# Mutating a minibinder against bacterial 5-hydroxyisourate hydrolase

Target, 5-hydroxyisourate hydrolase: MAGRLTTHVLDTVHGTPASGVAVTLCDQDGNEIASGTTNADGRLDGPILDGDTFLPGRYTLEFGAGDYFRRVGLDLPEPAFLDVVVIAFGIADASSHYHVPLLISPYSYSTYRGS

Starting binder, 89 residues: SNEEIEREARRLIISAAKKAYKFFEGDPEYVRQLKPLFQAVFDKIDAGEFELAAESLEFILVYVKRRDVNAYLLVKEEGYRAIQLLNSL

A model of the two together, with the target as the first chain:
């Protein structure tokens, strides 16, 4: 019984999956343990964490929102208000799927644990 | 049966989508954004990717909620029922 961690990013300015967003997973000490870039569906090509390394603990996901919005053509101030979106979360059950989606705009975001 | 579950999920998603499109008819740009999002859900169902379809559908419900809570209240029961059905496949 092995859980996994997945994400999904929506660009709410354009109403589209957010492709090309840099995603970084860090442990509670801030060490990067995995990274990826969202594909055309706004997902990673697989779980960002699974298998033997998917353990209970405190983590952060970091999303390169400012870089994404500039790349798709928005004229943002420097620094962008939401430059890197950071979500701190906990994994209590290493046998569960944790789906942590993100809806982004230049000035707000929403996250939730997926159903 | 799985076929009955899938058929019911599709029916609920279609009903929710129509309600959302009607609610937002005065904002055709938003409807233009919603239609491909709902189409992506059906594409995943057609491919047998039911978990991904459920995740994509929940994305739409949260997106709608951010836009207008009353639209969300109109569609949330059908939407989450469809998610439950998709997750059972």
């Amino acid at each position: 019984m092995a859980g996994r961690l997945t994400t999904h990013v929506l660009d709410t300015v354009h109403g589209t999956p957010a492709s090309g967003v840099a995603v970084t997973l860090c442990d509670q000490d801030g060490n990067e343990i995995a990274s990826g870039t969202t594909n055309a569906d706004g997902r990673l090509d697989g779980p960002i964490l699974d298998g033997d390394t998917f353990l209970p603990g405190r983590y952060t996901l970091e999303f390169g929102a400012g870089d994404y919005f500039r790349r798709v053509g928005l004229d943002l101030p420097e620094p962008a208000f939401l430059d890197v979106v950071v979500i701190a979360f906990g994994i209590a059950d290493a046998s569960s799927h944790y789906h942590v989606p993100l809806l982004i705009s230049p000035y707000s975001y929403s996250t939730y644990r997926g159903s | 049966s799985n076929e009955e579950i899938e058929r019911e999920a599709r029916r609920l998603i279609i009903s929710a989508a129509k309600k959302a499109y009607k609610f937002f008819e005065g904002d055709p740009e938003y409807v233009r954004q919603l239609k491909p999002l709902f189409q992506a859900v059906f594409d995943k169902i057609d491919a047998g990717e039911f978990e991904l379809a459920a995740e994509s559908l929940e994305f739409i419900l949260v997106y709608v909620k951010r836009r207008d809570v009353n639209a969300y209240l109109l569609v949330k029961e059908e939407g989450y029922r469809a998610i439950q059905l998709l997750n059972s496949l």

The target's strands present a hydrophobic patch around Leu10 and Leu103, while its loops contribute Asp41, Arg43, Tyr112 and Ser115. The binder meets this site with helix 3, helped by helix 2. Every structure and outcome here is computed rather than measured.

Each mutant is compared with its parent, the best design so far. Mutated residues belong to the binder, and the partners they touch belong to the target.

## Phe59 to Ile

Phe59, in helix 3, lies against His8, Val9, Leu10, Pro101, Leu102 and Leu103. Can Ile take its place?

The mutant is strongly disfavored by the calculation. No reliable pose emerges, perhaps because this parent depends on the ring's broad contact.

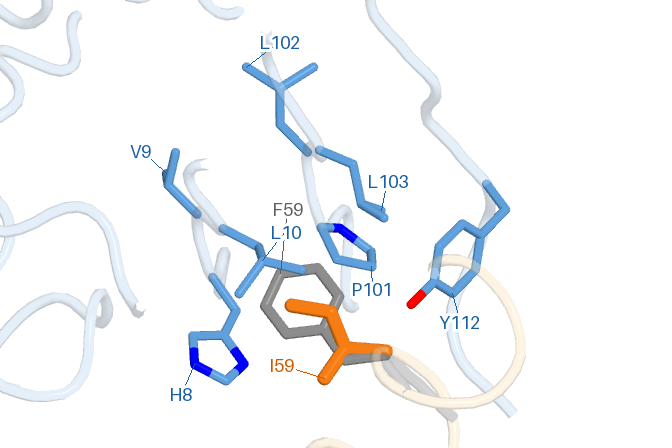
Phe59 to Ile, overlaid on the parent's pose near Leu10 and Leu103, with the old side chain gray, the new orange and target residues blue. Dashes in these pictures mark polar contacts in a single prediction; the text counts only contacts that most of the models share.

## Glu58 to Asp, Phe59 to Trp, Val62 to Met

In helix 3, Glu58 touches Tyr112 and hydrogen-bonds to Ser115, Phe59 covers the patch, and Val62 meets Leu103 and Tyr112. What follows from shortening the acid and enlarging the other two?

The modelled interface deteriorates sharply, leaving the binder's placement uncertain. Crowding is plausible, though no single mutation can be blamed.

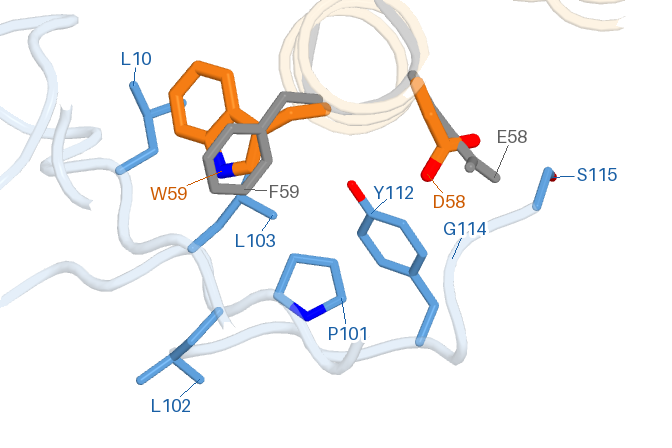
Phe59 to Trp and Glu58 to Asp, overlaid on the parent's pose near target Leu103 and Tyr112.

## Glu58 to Asp, Phe59 to Lys, Arg66 to Lys

Glu58 holds Ser115 and Phe59 covers the patch, while Arg66, farther along helix 3, hydrogen-bonds to Ser108 and the Leu103 backbone. How do an Asp and two lysines fare?

This mutant is expected to be a much weaker binder and has no dependable pose. Burying a charge at position 59 could be costly.

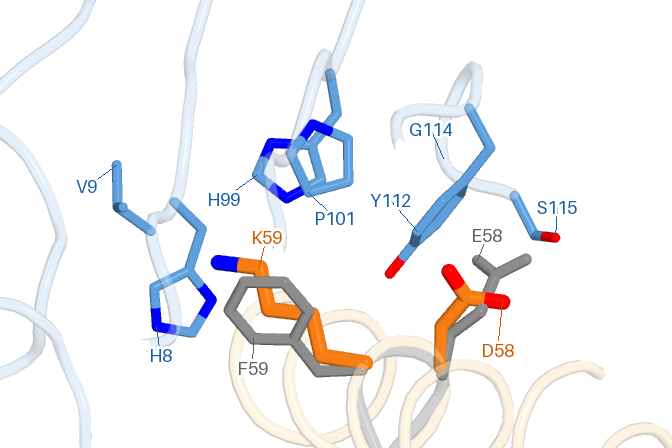
Phe59 to Lys and Glu58 to Asp, superimposed on the parent's pose near target His8 and Tyr112.

## Val62 to Leu

Val62 rests against Leu103 and Tyr112. What does one more carbon do?

The mutation is computed to be highly unfavorable. The binder cannot be placed reliably, which suggests that this spot suits Val's compact shape.

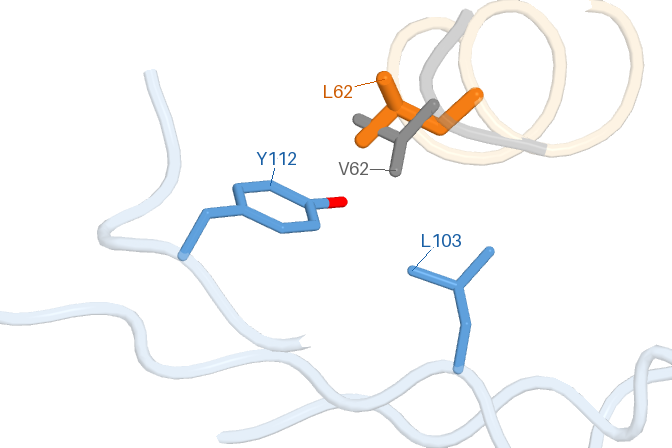
Val62 to Leu beside target Leu103 and Tyr112.

## Lys44 to Ile, Glu58 to Met, Arg66 to Glu

Lys44, in helix 2, forms a salt bridge with Asp41, while Glu58 bonds to Ser115 and Arg66 to Leu103 and Ser108. What if two charges are removed and the third reversed?

The mutant is far inferior by the score. Its pose is unresolved, possibly because several polar links go at once.

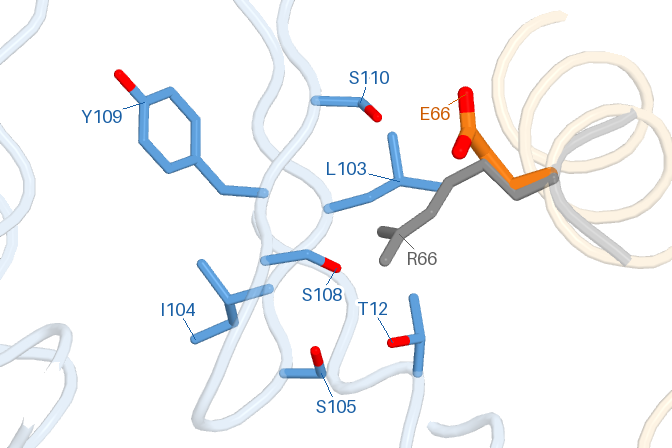
Arg66 to Glu, overlaid on the parent's pose near target Leu103 and Ser108.

## Gln33 to Trp

Gln33, in helix 2, hydrogen-bonds to the backbone of Val13 and His14 and touches Gly15. Does Trp suit this loop?

The calculation strongly disfavors it and finds no convincing pose. The bulky ring probably cannot reproduce the amide's hydrogen bonds.

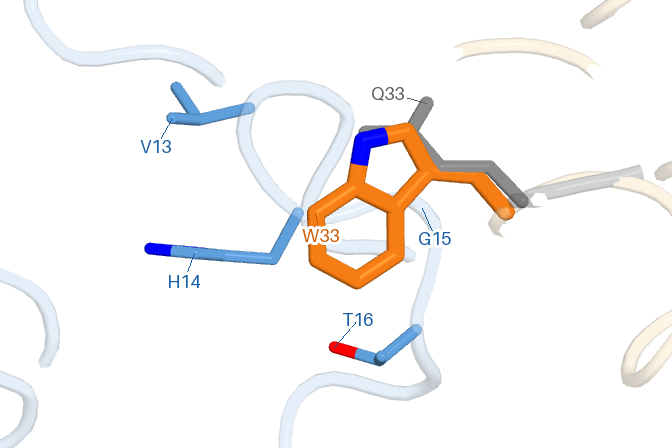
Gln33 to Trp beside target Val13, His14 and Gly15.

## Glu55 to Asp

Glu55, in helix 3, pairs with Arg43 and leans on His99. Does the acid's length matter?

The mutant is inferior by the score. Asp keeps both contacts and adds hydrogen bonds to His8 and His99, so the contacts do not explain the decline.

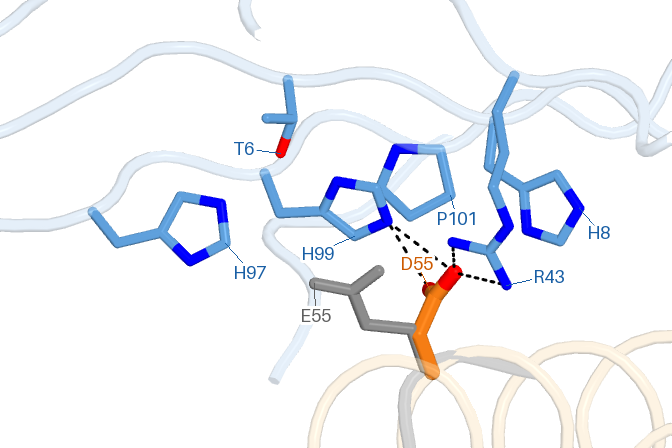
Glu55 to Asp among target His8, Arg43 and His99.

## Glu58 to His, Tyr63 to Ile, Arg66 to Asn

Tyr63, in helix 3, spans Leu10, Thr12, Gly15 and Leu103. What happens when it changes along with Glu58 and Arg66, the partners of Ser115 and Ser108?

The combination is computed to be very unfavorable, with no settled pose. Lost packing and lost hydrogen bonds may both contribute.

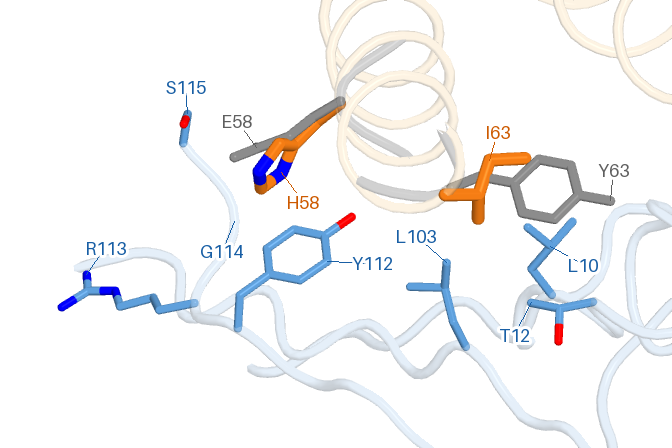
Glu58 to His and Tyr63 to Ile, laid over the parent's pose near target Leu10 and Tyr112.

## Tyr63 to Trp

Tyr63 touches both patch leucines, Thr12 and Gly15. How does a larger aromatic ring compare?

A much weaker binder is expected. No trustworthy pose is found, and Trp may simply be too wide here.

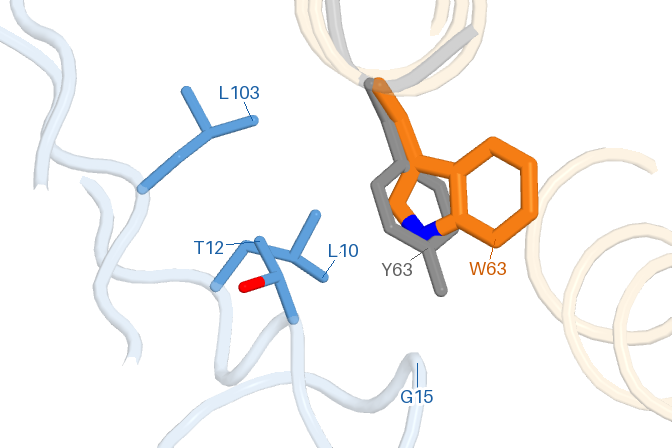
Tyr63 to Trp, overlaid on the parent's pose near target Leu10 and Thr12.

## Leu37 to Glu, Val62 to Leu, Arg66 to Thr

Leu37, in helix 2, grazes Leu10, Gly15 and Pro17, while Val62 and Arg66 both touch Leu103. What comes of replacing all three?

The modelled interface deteriorates badly and the pose becomes uncertain. Val62 to Leu, already disfavored alone, could be explanation enough.

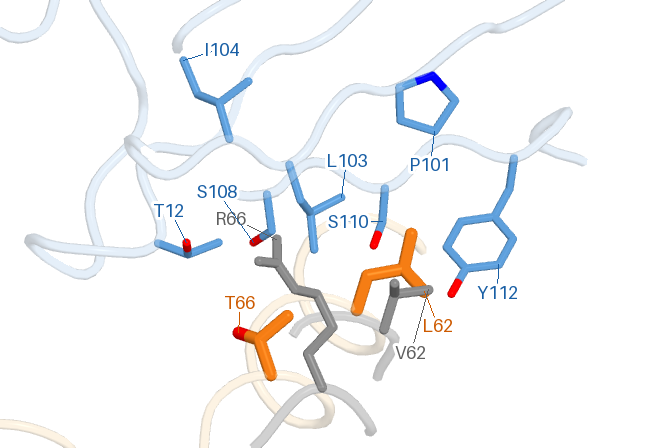
Arg66 to Thr and Val62 to Leu near target Leu103 and Tyr112.

## Lys44 to Tyr, Leu52 to Phe, Phe59 to Ile

Lys44 pairs with Asp41 and Phe59 covers the patch. Leu52, in helix 3, meets Arg43 through packing and a backbone hydrogen bond. How does this redistribution of rings fare?

It is heavily disfavored by the calculation, with no clear placement. Ile59 alone does similar harm in this parent, so the other mutations cannot be judged.

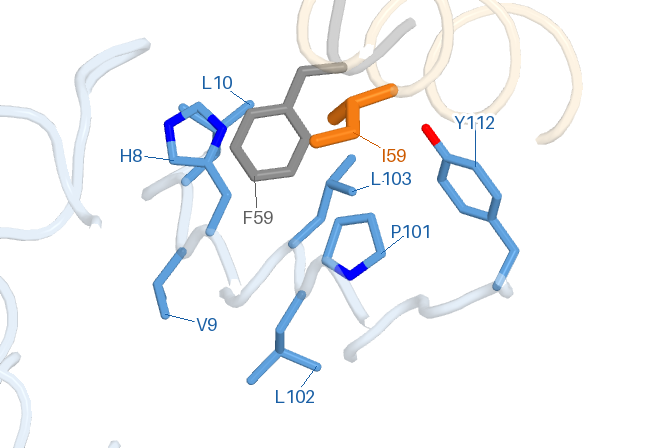
Phe59 to Ile near target His8, Leu10 and Leu103.

## Ser56 to Asp

Ser56, in helix 3, hydrogen-bonds to Arg43. What does a negative charge do here?

The modelled interface improves greatly, and this mutant becomes the parent. Asp56 forms a salt bridge with Arg43, and the binder's Phe59 gains contact with Tyr112. The new ion pair apparently outweighs repulsion from the target's nearby Asp41.

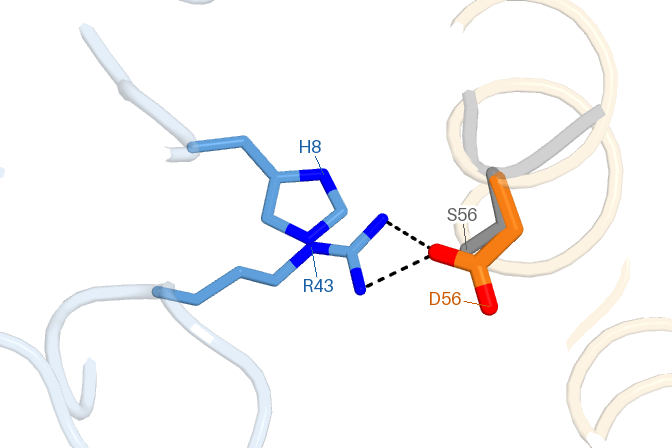
Ser56 to Asp beside target His8 and Arg43.

## Tyr63 to Thr

Tyr63 still lies across Leu10, Thr12, Gly15 and Leu103. Can a smaller hydroxyl-bearing residue serve?

The mutant is expected to be a weaker binder. Thr only brushes the leucines, the binder's Gln33 loses its hydrogen bond to His14, and its Phe59 loses contact with Leu102. The ring's reach seems to support neighboring contacts too.

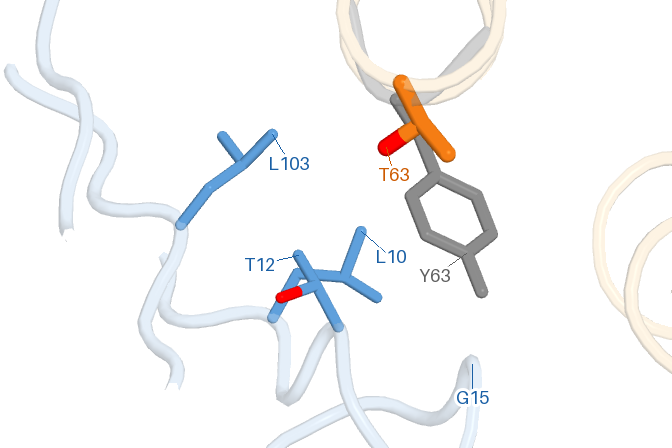
Tyr63 to Thr near target Leu10 and Leu103.

## Leu37 to Arg, Glu55 to Lys, Phe59 to Asn

Leu37 skims the patch's edge, Glu55 pairs with Arg43, and Phe59 covers the patch. What is the effect of two bases and an amide?

The mutant is far inferior by the score and lacks a credible pose. Lys55 may repel the target's Arg43, and polar Asn probably suits the patch poorly.

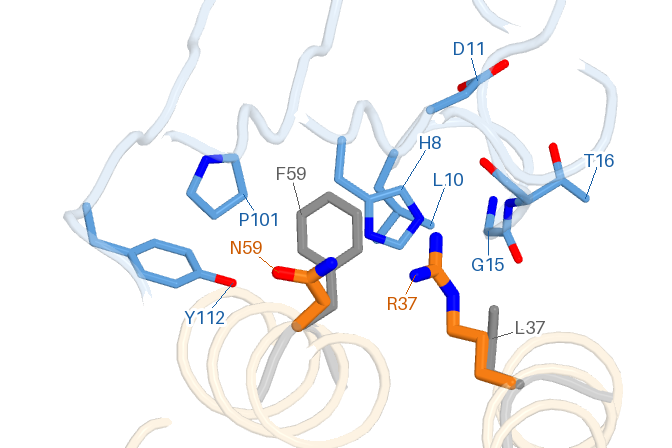
Phe59 to Asn and Leu37 to Arg, overlaid on the parent's pose near target Leu10 and Gly15.

## Tyr30 to Phe, Arg66 to Leu, Ile83 to Val

Tyr30, in helix 2, has no lasting target contact. Arg66 now touches Leu103 and hydrogen-bonds to Ser110, and Ile83, in helix 4, grazes Ser115. How do these replacements compare?

Together they are computed to be favorable, and all three pass into the parent. Leu66 nestles against Leu103 and Ser110, and the binder's Tyr63 gains a hydrogen bond to the Thr12 backbone. Phe30 still lacks a steady partner, and Val83 still grazes Ser115. Hydrophobic packing by Leu66 is a plausible cause, but no mutant isolates it.

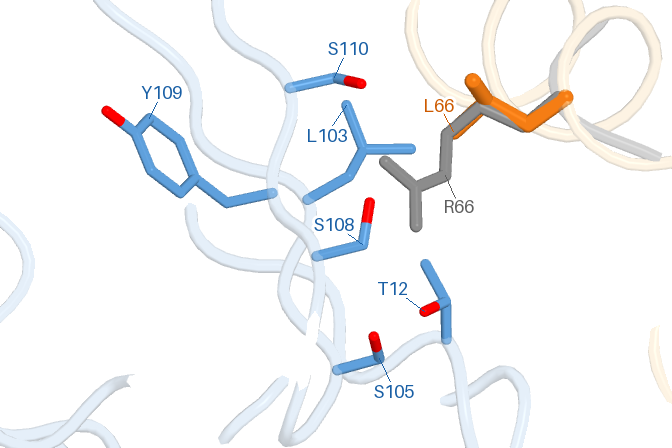
Arg66 to Leu beside target Leu103 and Ser110.

## Phe59 to Ile in the current parent

Phe59 now touches Tyr112 as well as its original partners around Leu10 and Leu103. How does Ile fare in this setting?

It is favored by the calculation and carried forward. Ile59 contacts His8, Leu10 and Leu103, and its backbone hydrogen-bonds to Tyr112. The same mutation is strongly disfavored in the starting design, so the intervening mutations may steady the interface enough to make the ring dispensable.

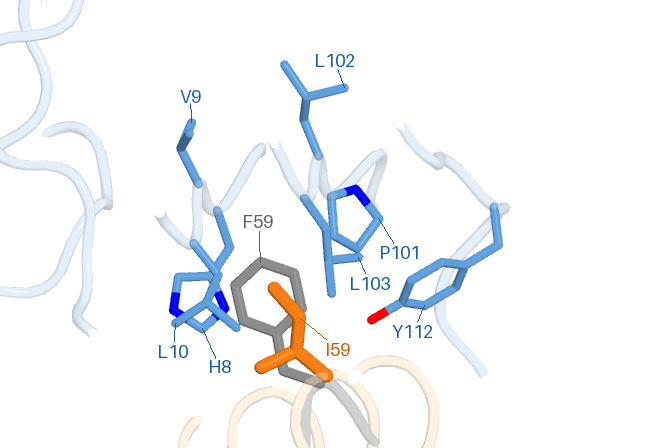
Phe59 to Ile among target His8, Leu10, Leu103 and Tyr112.

## Lys44 to Arg, Leu52 to Gln, Glu58 to Met

Lys44 pairs with Asp41 close to Arg43, Leu52 rests on Arg43, and Glu58 bonds to Ser115. What follows from changing them together?

The modelled interface deteriorates severely, leaving no reliable pose. Met cannot replace Glu's hydrogen bonds, although the other mutations may share the blame.

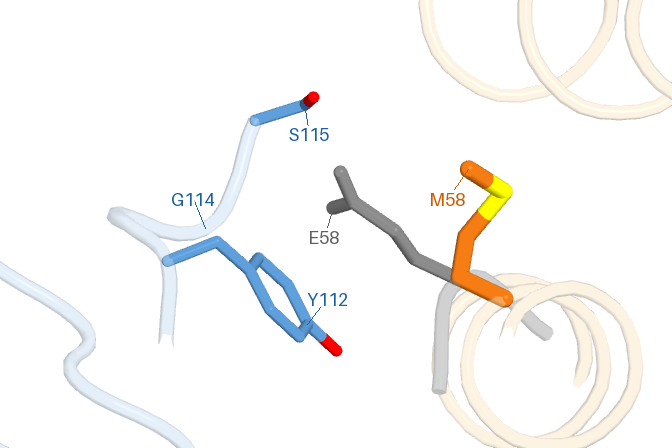
Glu58 to Met, superimposed on the parent's pose near target Tyr112 and Ser115.

## Val83 to Ala

Val83 makes only glancing contact with Ser115. Does trimming it matter?

The mutant is expected to be a much weaker binder. Ala83 sits against Ser115, but the binder's Ile59 loses His8, and its Gln33 trades packing with His14 and Gly15 for a hydrogen bond to the Thr12 backbone. These distant changes suggest a shift in how the binder sits.

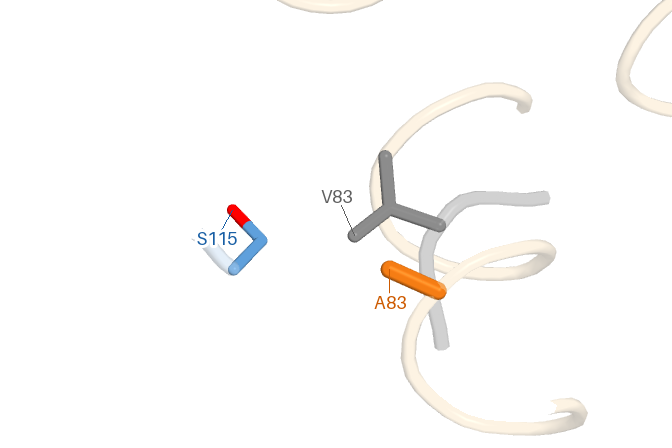
Val83 to Ala near target Ser115, with the parent laid onto the mutant's pose.

## What the target wants from a binder

The best design carries Tyr30 to Phe, Ser56 to Asp, Phe59 to Ile, Arg66 to Leu and Ile83 to Val. It is far superior to the start by the score, and its interface is predicted with confidence.

Its sequence: SNEEIEREARRLIISAAKKAYKFFEGDPEFVRQLKPLFQAVFDKIDAGEFELAAEDLEIILVYVKLRDVNAYLLVKEEGYRAVQLLNSL

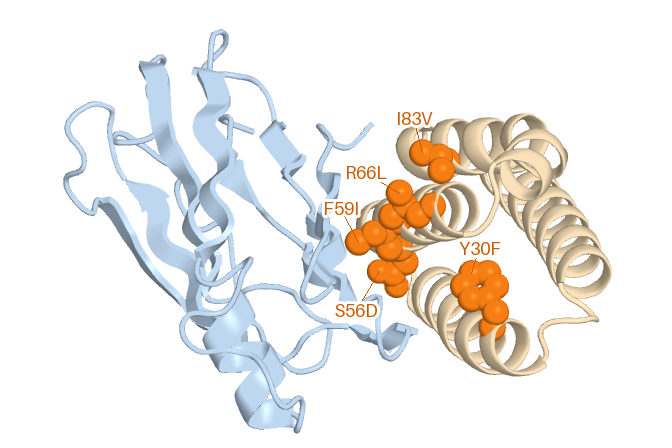
The final complex, with the target pale blue, the binder pale orange and side chains that differ from the start as orange spheres.

The predictions favor a closely fitted hydrophobic face on helix 3 over the target's Leu10 and Leu103. That means Val over Leu at binder position 62, Tyr over Trp or Thr at 63, and possibly Leu at 66. Position 59 takes Phe or Ile, with Ile preferred only once the other retained mutations are present.

Around that face, they favor acids toward the target's Arg43, with Glu at binder position 55 and Asp at 56. The binder's Gln33 holds the backbone of Val13 and His14. Its Lys44, Glu51, Leu52, Glu58 and Asn87 complete the rim, though none is tested alone.

The predictions argue against extra bulk at binder positions 33, 62 and 63, and against shrinking 83 to Ala. Polar residues at 59 and replacements for Glu58 also look risky, although that evidence comes only from combined mutations.